# Antibody substitutions against 16 kDa phloem protein 1

The target is 16 kDa phloem protein 1 from Rhodamnia argentea.

Target sequence: MPILMTEGILEVLLVNAEGIQHPHLIWKPTYYLIAECGAHVHRTKISSGKDDKAWWNEKFAFELQPSDFRNSTHLKIRIKKSGFFSQGTFAGETIIYLGGIFSEGLDRGSLEVEPAPYNVVLEDNTYRGQITLGLKFIANVCTNLK

Starting antibody, VH then VL, each numbered sequentially from its first residue: VH: QVQLQESGPGLVAPSQSLSITCTVSGFPLTISEVNWVRQPPGKGLEWLGMIRRSGSTDYNSALKSRLSISKDNSKSQVFLKMNSLHTDDTARYYCARDRHSSLAYWGQGTTLTVSS VL: DIVLTQSPASLSASVGETVTITCRASGNVEFFLAWYQQKQGKSPQLLVYYASKLADGVPSRFSGSGSGTQYSLKINSLQPDDFGSYYCQHDNGDSWTFGGGTKLEIK

The two are predicted to dock like this:
Amino acid sequence: MPILMTEGILEVLLVNAEGIQHPHLIWKPTYYLIAECGAHVHRTKISSGKDDKAWWNEKFAFELQPSDFRNSTHLKIRIKKSGFFSQGTFAGETIIYLGGIFSEGLDRGSLEVEPAPYNVVLEDNTYRGQITLGLKFIANVCTNLK
Amino acid sequence: QVQLQESGPGLVAPSQSLSITCTVSGFPLTISEVNWVRQPPGKGLEWLGMIRRSGSTDYNSALKSRLSISKDNSKSQVFLKMNSLHTDDTARYYCARDRHSSLAYWGQGTTLTVSS
Amino acid sequence: DIVLTQSPASLSASVGETVTITCRASGNVEFFLAWYQQKQGKSPQLLVYYASKLADGVPSRFSGSGSGTQYSLKINSLQPDDFGSYYCQHDNGDSWTFGGGTKLEIK
Repeated sequence: MPILMTEGILEVLLVNAEGIQHPHLIWKPTYYLIAECGAHVHRTKISSGKDDKAWWNEKFAFELQPSDFRNSTHLKIRIKKSGFFSQGTFAGETIIYLGGIFSEGLDRGSLEVEPAPYNVVLEDNTYRGQITLGLKFIANVCTNLK
Repeated sequence: QVQLQESGPGLVAPSQSLSITCTVSGFPLTISEVNWVRQPPGKGLEWLGMIRRSGSTDYNSALKSRLSISKDNSKSQVFLKMNSLHTDDTARYYCARDRHSSLAYWGQGTTLTVSS
Repeated sequence: DIVLTQSPASLSASVGETVTITCRASGNVEFFLAWYQQKQGKSPQLLVYYASKLADGVPSRFSGSGSGTQYSLKINSLQPDDFGSYYCQHDNGDSWTFGGGTKLEIK
């Protein structure tokens, strides 16, 4: 008998973000993200700065139950500043709708969305910059041994 | 059922190296993060480091120069190596599986004694 | 790095009492705060994650609360099986830290 079963896995590949910092920077801030899908939460590592982008190259996952597919159809990502003067302050937000990914992934067994840019809503409600991430949903995952 | 089991040498001399193996079952390492935590006798818990599903690692900054974590996904094993052991490294060593930014599943731990 | 300070370091209480253990963070941990119970000679067991969510199988007489830098674990109607040590923990993304622990003893 399977000892542990998850009904699905949502994998997120967080690549980078750009255009989320103030254009007249005196310092080079770094960032972390808080990702939420229903009751599931993840805090990412702190980004590294290169080529005017914030980089993570971080893959993480949520182990989902059937109720998540019905009730938790959004991936909400909040971008927070990390740094001496700005630790934890809001930098931006994006919301990714998961309904289609879940429904098609359940039908096909899995669905992978290649990394793509998503627009970021800033605290002043302006629309500047973007976050690049990929998504993969794997349905009906059984973690049984061997 | 999710299980983690640590195995190590038990007793090691100072200045030598430690190798501990965490054998996991009930979940594949390709979808999970594993953390190492130690507890000296009569003391609290100390985080040592982690290995992510991708194989990337992070370590306790105070111990980073002496630690190495690796894994073999096909053998369902995670490895902790610690160099230049001191008697202060005497502790019970645990591996634990991360879920929701917390350690939902723990091994029973293995005791390491560092003594001449 | 975030430092977690637990209080009290030790606490005596009787079966049936309600106790509260606190964990103060050196910076805003944004609900990424978990609580563990460790009985003598055993591995730690997860009680609460994300500040207030109960882990599977944990009795509802346990509850977590807090925000920002101040968090608490409350245990209603202490049972004999509740005595042991309690730890808080924070996940900062690329580093994890534990509080110093609180030992809960039978009075």

Every structure and outcome here is computed: a structure prediction model scores each interface, no assay has been run, and real binding remains unknown.

## VH CDR3 beside His42 and Arg43

What happens with VH Ser101 to Met? This CDR3 serine makes only slight contact with the target's Val41, His42 and Arg43.

Prediction: binding is greatly improved, and Met101 is carried forward. Met101 now packs against target His42 and Arg43, although VL Asn92 loses its hydrogen bond to Arg43. The likely gain is a longer, apolar side chain with more surface to offer than serine.

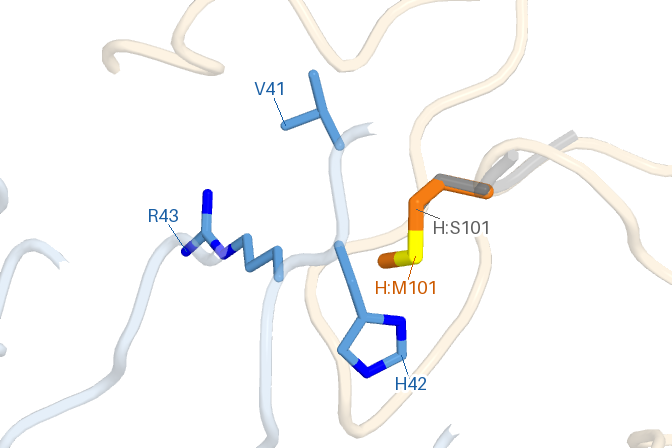
Close-up of VH Ser101 to Met, with the old side chain gray, the new one orange and target residues Val41, His42 and Arg43 blue. Dashes in these pictures mark polar contacts in a single prediction; the discussion ignores those that don't recur across predictions.

## VH CDR2 and CDR3, with VL CDR1

Next, combine VH Arg52 to Gln with VL Glu30 to Val. What should we expect? Arg52, in CDR2, packs on target Lys45 despite their like charges. Glu30, in CDR1, hydrogen-bonds to target Tyr32 and forms salt bridges with target Arg43 and Lys80.

Prediction: affinity is far lower, so neither substitution is kept. The model finds no dependable placement for this mutant, leaving no new contacts to read. Valine cannot replace glutamate's charge beside Arg43 and Lys80, which may contribute, but the pair hides each share.

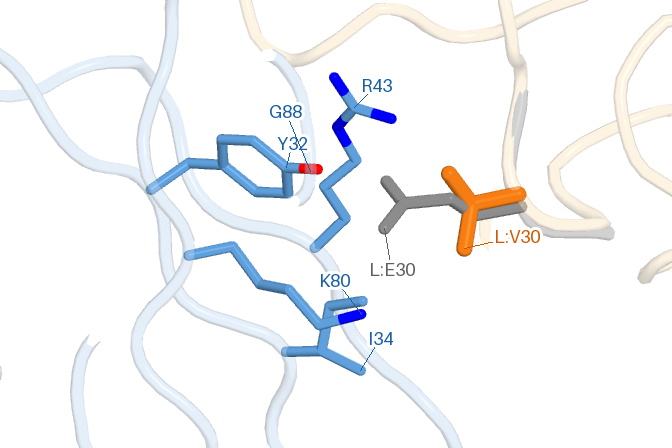
Close-up of VL Glu30 to Val laid onto the earlier design's pose, with target Tyr32, Ile34, Arg43, Lys80 and Gly88.

Does VL Glu30 to Val fare differently beside VH Arg99 to Lys? Arg99, in CDR3, forms a salt bridge with target Glu63; Glu30 has the same partners as before.

Prediction: the mutant strongly underperforms in silico, and the best design so far stands. Again, its pose is too uncertain to interpret. Lysine keeps the positive charge at 99, so the lost negative charge at VL 30 is the more natural suspect, though not an isolated one.

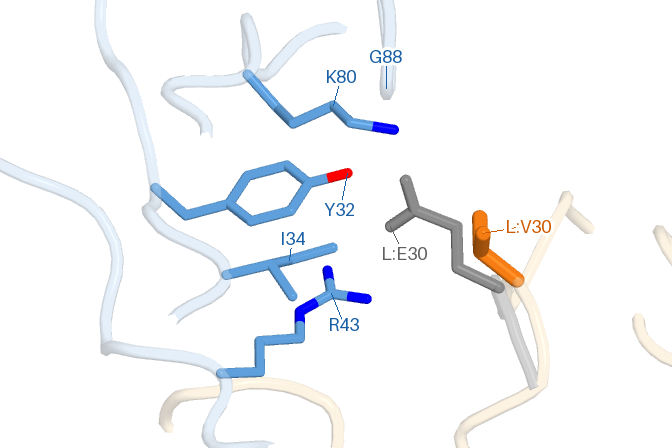
Close-up of VL Glu30 to Val on the earlier design's pose, again with target Tyr32, Ile34, Arg43, Lys80 and Gly88.

Now try VL Phe32 to Tyr with VL Gly93 to Lys. Can these positions accept more polarity? Phe32, in CDR1, packs on target Ile34, Val41 and Arg43. Gly93, in CDR3, lies lightly against target Arg43, Thr44 and Lys45.

Prediction: the effect is strongly negative, and both substitutions are dropped. No reliable arrangement emerges. A new lysine near Arg43 and Lys45 could bring repulsion, but the tyrosine may matter too.

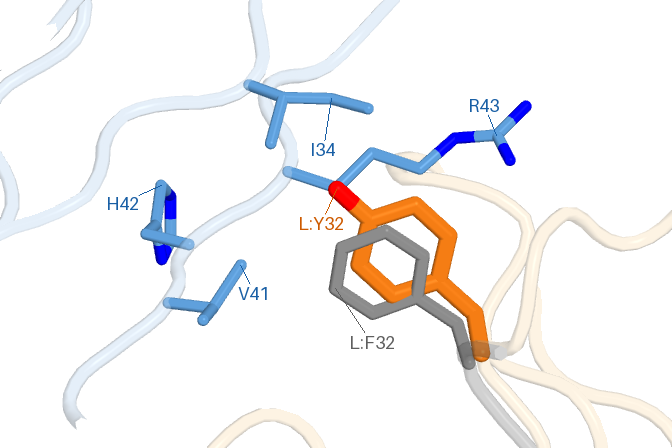
Close-up of VL Phe32 to Tyr on the earlier design's pose, with target Ile34, Val41, His42 and Arg43.

What if two arginines go at once: VH Arg53 to Leu and VH Arg99 to Tyr? Arg53, in CDR2, packs on target Lys59, Phe60 and Ala61; Arg99 holds the salt bridge with target Glu63.

Prediction: this mutant outperforms the best design so far by a wide margin, and Leu53 and Tyr99 join Met101. Leu53 keeps all three neighbors, while Tyr99 packs on Glu63 without a salt bridge. Leucine plausibly suits Phe60 and Ala61 while removing a positive charge near Lys59, but the two substitutions share the credit.

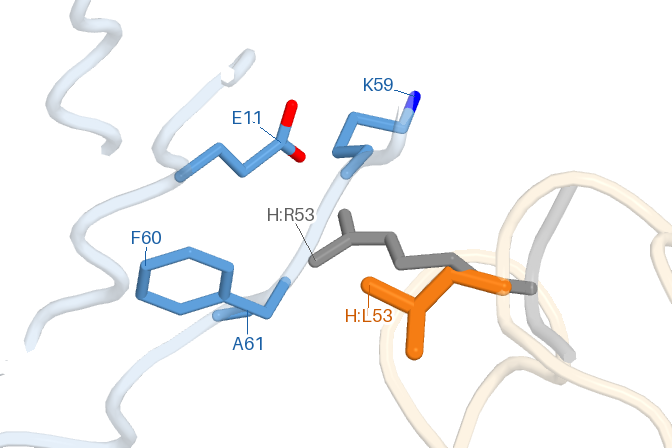
Close-up of VH Arg53 to Leu, with target Glu11, Lys59, Phe60 and Ala61.

## VL loops around Arg43 and Lys45

Would a negative charge serve better at VL 32? Test VL Phe32 to Glu alone. The phenylalanine packs on target Ile34, Val41 and Arg43, with positively charged Lys80 nearby.

Prediction: affinity is much lower, and Phe32 stays. Yet Glu32 finds partners: a hydrogen bond to target Tyr32, packing on Tyr32 and Ile34, and salt bridges with Arg43 and Lys80. The pose shifts, however, and VH Leu53 loses Ala61 while VH Arg52 loses its packing on Glu58. Perhaps a charged side chain is a poor trade for an aromatic one beside Ile34 and Val41.

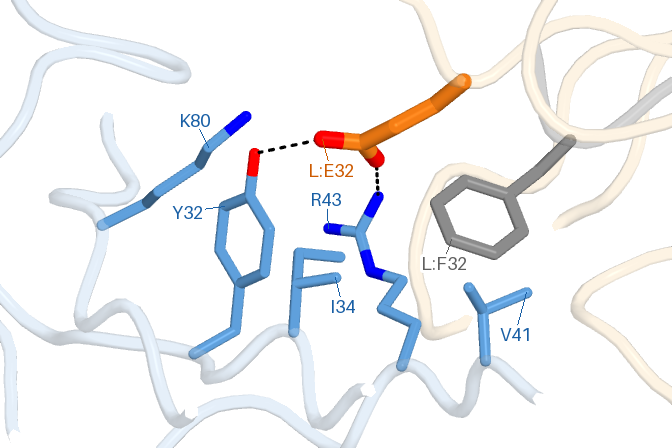
Close-up of VL Phe32 to Glu, with target Tyr32, Ile34, Val41, Arg43 and Lys80.

How much does side-chain length matter in VL Asp94 to Glu? Asp94, in CDR3, packs on target Lys45 and Ile46 and hydrogen-bonds to the backbone of Ile46.

Prediction: binding is essentially unchanged, so Asp94 remains. Glu94 reproduces every one of those contacts. The shared negative charge, well placed near Lys45, probably explains the tolerance.

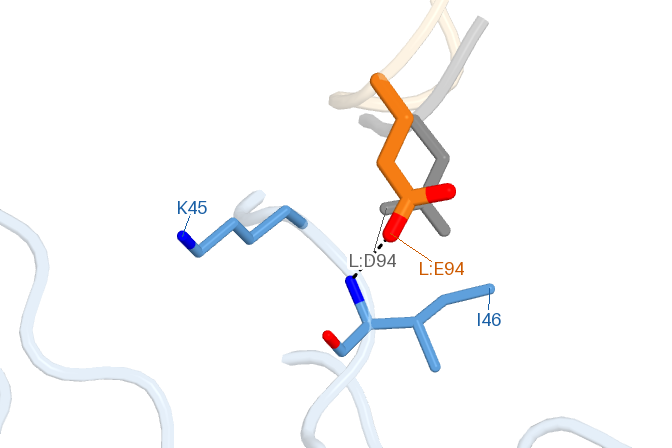
Close-up of VL Asp94 to Glu, with target Lys45 and Ile46.

Can a flexible apolar side chain stand in for the ring? Take VL Phe32 to Met with VL Lys53 to Arg. Phe32 has the neighbors already described; Lys53, in CDR2, hydrogen-bonds to the backbone of target Ala39.

Prediction: the mutant falls far short in silico, and neither substitution advances. Arg53 preserves the bond to Ala39. Met32 packs on target Tyr32, Ile34 and Arg43 but leaves Val41, and the pose shifts. VH Met101 gains Val41, VL Tyr50 a hydrogen bond to target Arg78, and the VL Asp91 backbone one to Arg43; VH Leu53 loses Ala61, and VL Glu30 its bond to Tyr32. Losing aromaticity at 32 is a plausible cause, not a proven one.

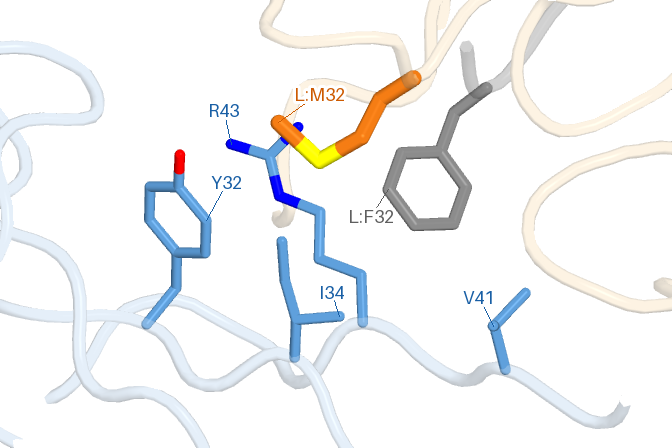
Close-up of VL Phe32 to Met, with target Tyr32, Ile34, Val41 and Arg43.

## VH loops facing Glu58 and Glu63

What do two aspartates do here: VH Ser32 to Asp and VH Arg97 to Asp? Ser32, in CDR1, lightly touches target Glu63, and Arg97, in CDR3, forms a salt bridge with it.

Prediction: affinity is lower, and both original residues are retained. Neither aspartate makes steady contact. Elsewhere, VH Phe27 packs on Glu63, VH Arg52 gains a salt bridge with target Glu58, and VH Tyr99 packs on target Lys146. Negative charges facing Glu63 probably repel it, and these gains do not compensate.

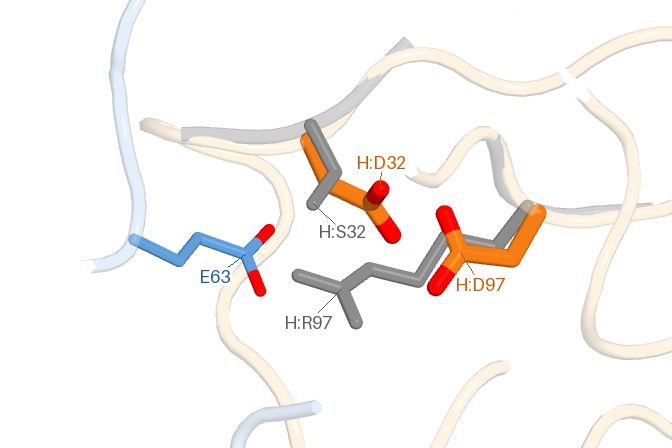
Close-up of VH Arg97 to Asp and Ser32 to Asp, with target Glu63.

How small can residue 53 become? Consider VH Leu53 to Ala with VH Ser56 to Thr. Leu53 packs on target Lys59, Phe60 and Ala61; Ser56, also in CDR2, hydrogen-bonds to target Glu58.

Prediction: binding is reduced, leaving Leu53 and Ser56 in place. Both new residues lack steady contact, VH Arg52 no longer packs on Glu58, and VH Ser54 loses its hydrogen bond there. Alanine is probably too small to replace leucine's contacts; why threonine, which keeps a hydroxyl, loses Glu58 is unclear.

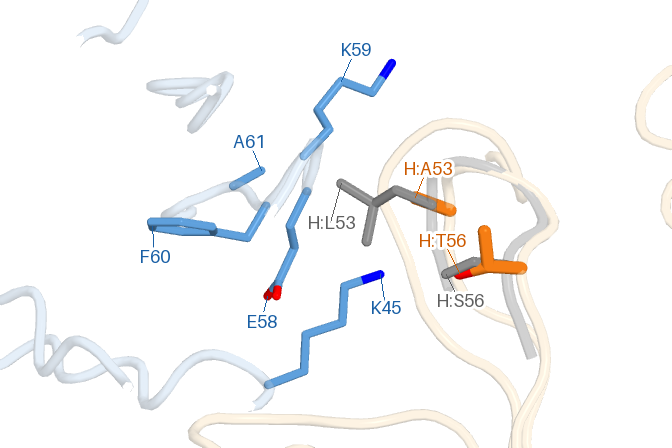
Close-up of VH Leu53 to Ala and Ser56 to Thr, with target Lys45, Glu58, Lys59, Phe60 and Ala61.

Does VH Tyr99 to Lys help by putting a positive charge against target Glu63, where the tyrosine now packs?

Prediction: no meaningful change in affinity, and Tyr99 stays. Lys99 also packs on Glu63, without a recorded salt bridge, while VH His100 loses its contact with target His40. The position seems to tolerate either side chain, perhaps because both can lie against Glu63.

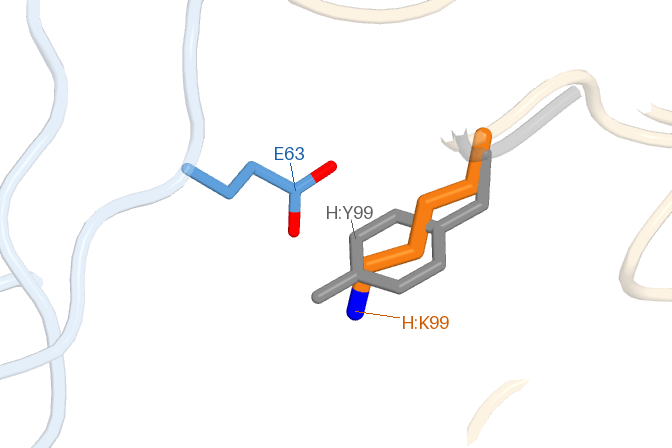
Close-up of VH Tyr99 to Lys, with target Glu63.

## Both chains across the Arg43 to Glu58 surface

Will VL Phe32 to Met behave differently with VH Arg52 to Lys? Arg52 packs on target Lys45 and Glu58, while Phe32 covers Ile34, Val41 and Arg43.

Prediction: the effect is strongly negative, and the best design so far is untouched. Lys52 has no steady contact, and Met32 keeps Ile34 and Arg43 but not Val41. VH Met101 gains Val41 and VL Asn92 a hydrogen bond to Arg43, yet VH Ser54 and Ser56 lose Glu58, and VL Glu30 loses its salt bridge with Arg43. Charge alone evidently does not make lysine equivalent to arginine here, though Met32 may share the blame.

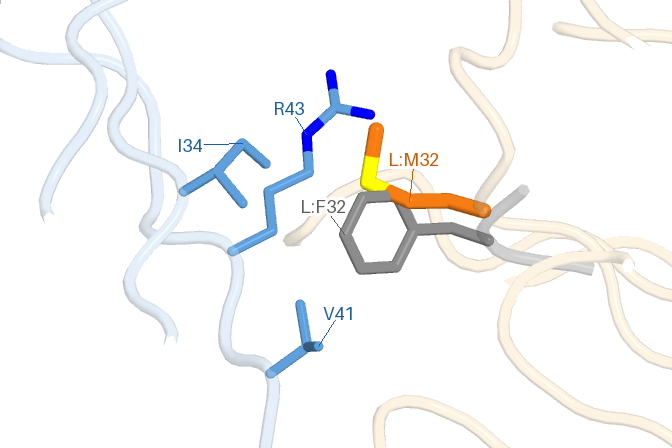
Close-up of VL Phe32 to Met, with target Ile34, Val41 and Arg43.

Are larger side chains useful in VH Ser54 to Gln and VL Tyr50 to Trp? Ser54 hydrogen-bonds to target Glu58; Tyr50, in CDR2, packs on target Val41.

Prediction: the mutant underperforms in silico, so both substitutions are set aside. Gln54 hydrogen-bonds to the backbone of target Asn57 and packs on Lys59, and Trp50 covers His40 and Val41. Meanwhile, VH Arg52 and Ser56 lose Glu58, and VL Asp94 loses its bond to the Ile46 backbone. The bulkier glutamine may disturb the CDR2 contacts with Glu58.

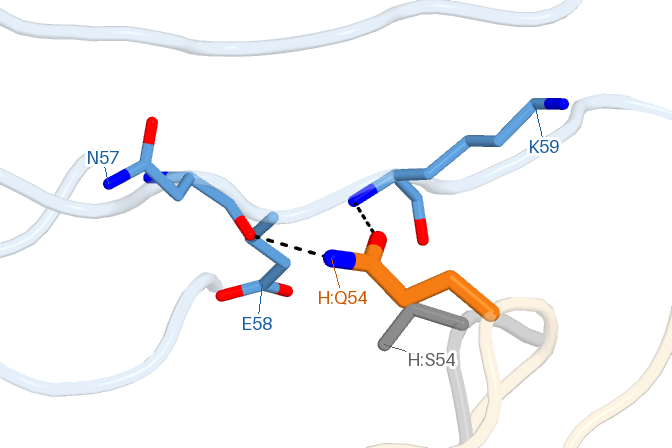
Close-up of VH Ser54 to Gln, with target Asn57, Glu58 and Lys59.

What follows from VL Lys53 to Asp and VL Asn92 to Val? Lys53 hydrogen-bonds to the backbone of target Ala39, and the backbone of Asn92, in CDR3, hydrogen-bonds to target Arg43.

Prediction: affinity drops sharply, and both originals stay. Asp53 makes no steady contact; Val92 only grazes Arg43 and target Gln87. VL Glu30 also loses its salt bridge with Arg43, and VL Tyr50 its packing on Val41. Aspartate is shorter than lysine and oppositely charged, which may explain the loss at Ala39.

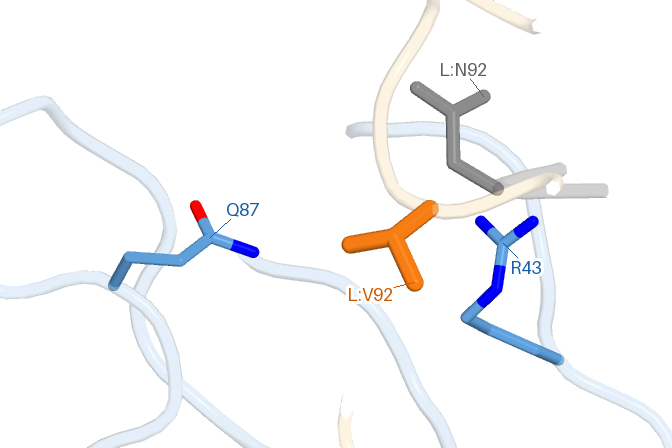
Close-up of VL Asn92 to Val, with target Arg43 and Gln87.

Could VL 32 carry a positive charge? Pair VL Phe32 to Arg with VH Ile31 to Val. Ile31, in CDR1, packs on target Ile9 and Glu63; Phe32 packs on Ile34, Val41 and Arg43.

Prediction: binding is greatly reduced, and neither substitution is adopted. The model places the antibody differently, and both new residues lose steady contact. Arginine near target Arg43 and Lys80 likely meets repulsion, although the valine's part is unresolved.

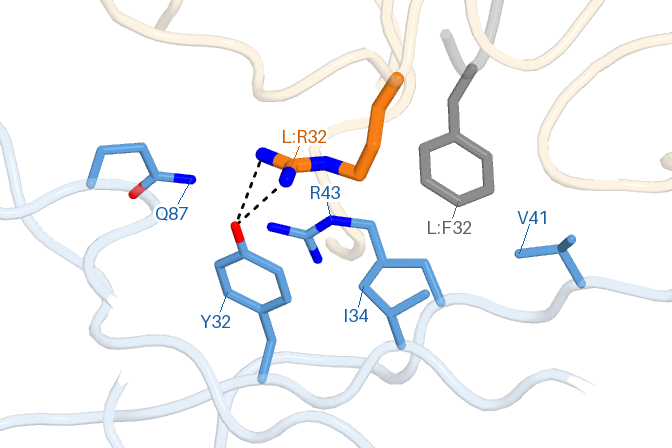
Close-up of VL Phe32 to Arg, with target Tyr32, Ile34, Val41, Arg43 and Gln87.

Can VL Gly93 to Tyr gain surface while VH Ser54 becomes Thr? Gly93 only skims target Arg43, Thr44 and Lys45; Ser54 hydrogen-bonds to Glu58.

Prediction: the mutant is far worse in silico, and both substitutions are left behind. Tyr93 packs on Thr44, Lys45 and Glu58, and VL Asn92 gains a hydrogen bond to Arg43. But Thr54 merely brushes Lys59, the pose shifts, and VH Arg52 and Leu53 lose packing on Glu58 and Ala61 respectively. A bulky ring replacing glycine may force that shift.

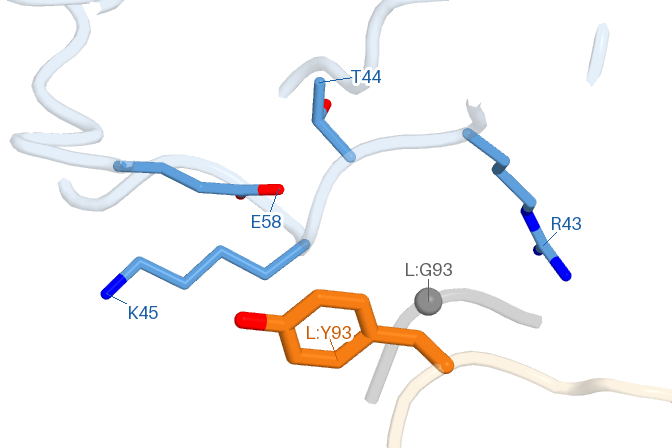
Close-up of VL Gly93 to Tyr, with target Arg43, Thr44, Lys45 and Glu58.

What do two isoleucines offer in VH Phe27 to Ile and VL Phe31 to Ile? Both phenylalanines sit in CDR1 loops, and neither has steady target contact.

Prediction: binding is improved, and both isoleucines are carried forward. VH Ile27 lightly touches target Glu63, VL Ile31 packs on Val41, and VL Tyr50 gains a hydrogen bond to the Val41 backbone, though VH His100 loses His40. An apolar match between Ile31 and Val41 may help, but the pair was not separated.

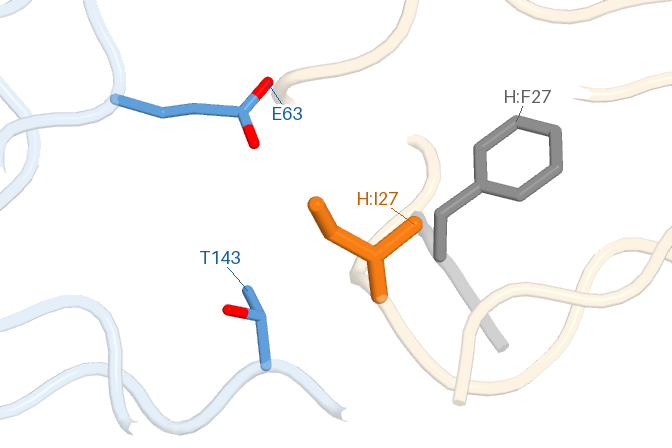
Close-up of VH Phe27 to Ile, with target Glu63 and Thr143.

The overall best design therefore combines VH Ile27, Leu53, Tyr99 and Met101 with VL Ile31. Its predicted affinity is far higher than the starting antibody's, and its modelled interface is confident.

Final antibody, VH then VL: VH: QVQLQESGPGLVAPSQSLSITCTVSGIPLTISEVNWVRQPPGKGLEWLGMIRLSGSTDYNSALKSRLSISKDNSKSQVFLKMNSLHTDDTARYYCARDYHMSLAYWGQGTTLTVSS VL: DIVLTQSPASLSASVGETVTITCRASGNVEIFLAWYQQKQGKSPQLLVYYASKLADGVPSRFSGSGSGTQYSLKINSLQPDDFGSYYCQHDNGDSWTFGGGTKLEIK

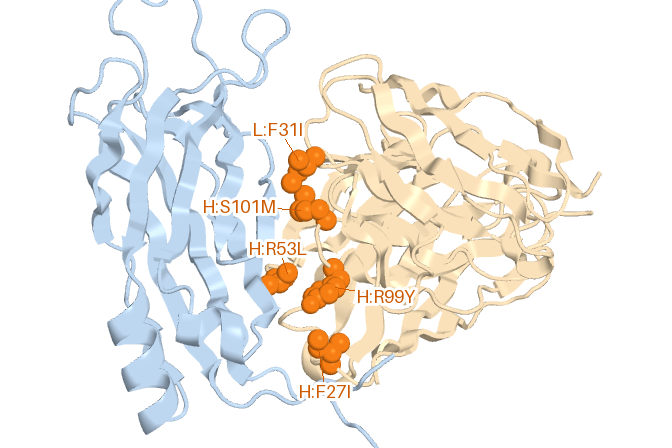
The whole final complex, with the target pale blue, the binder pale orange and the side chains that differ from the start shown as orange spheres.

## What this target wants from a binder

The predictions favor an aromatic, uncharged side chain at VL 32, against target Ile34, Val41 and Arg43. Phenylalanine outperforms every alternative tried, but only glutamate was tested alone. Beside it, keep glutamate at VL 30 for Tyr32, Arg43 and Lys80, and an acid at VL 94 near Lys45, where aspartate and glutamate serve equally.

On VH, methionine at 101 has the clearest support, because it was tested alone. Leucine at 53 suits Phe60 and Ala61, and arginine at 52 looks worth keeping, though both rest on paired substitutions. Small serines at 54 and 56 fit Glu58. Near Glu63, the predictions favor keeping Arg97, while position 99 accepts tyrosine or lysine.

Avoid acids facing Glu63, a positive charge at VL 32, and side chains in place of VL Gly93; these cautions also come from combined substitutions. Above all, new contacts do not guarantee a better prediction: VL Glu32 gains salt bridges and still scores far worse.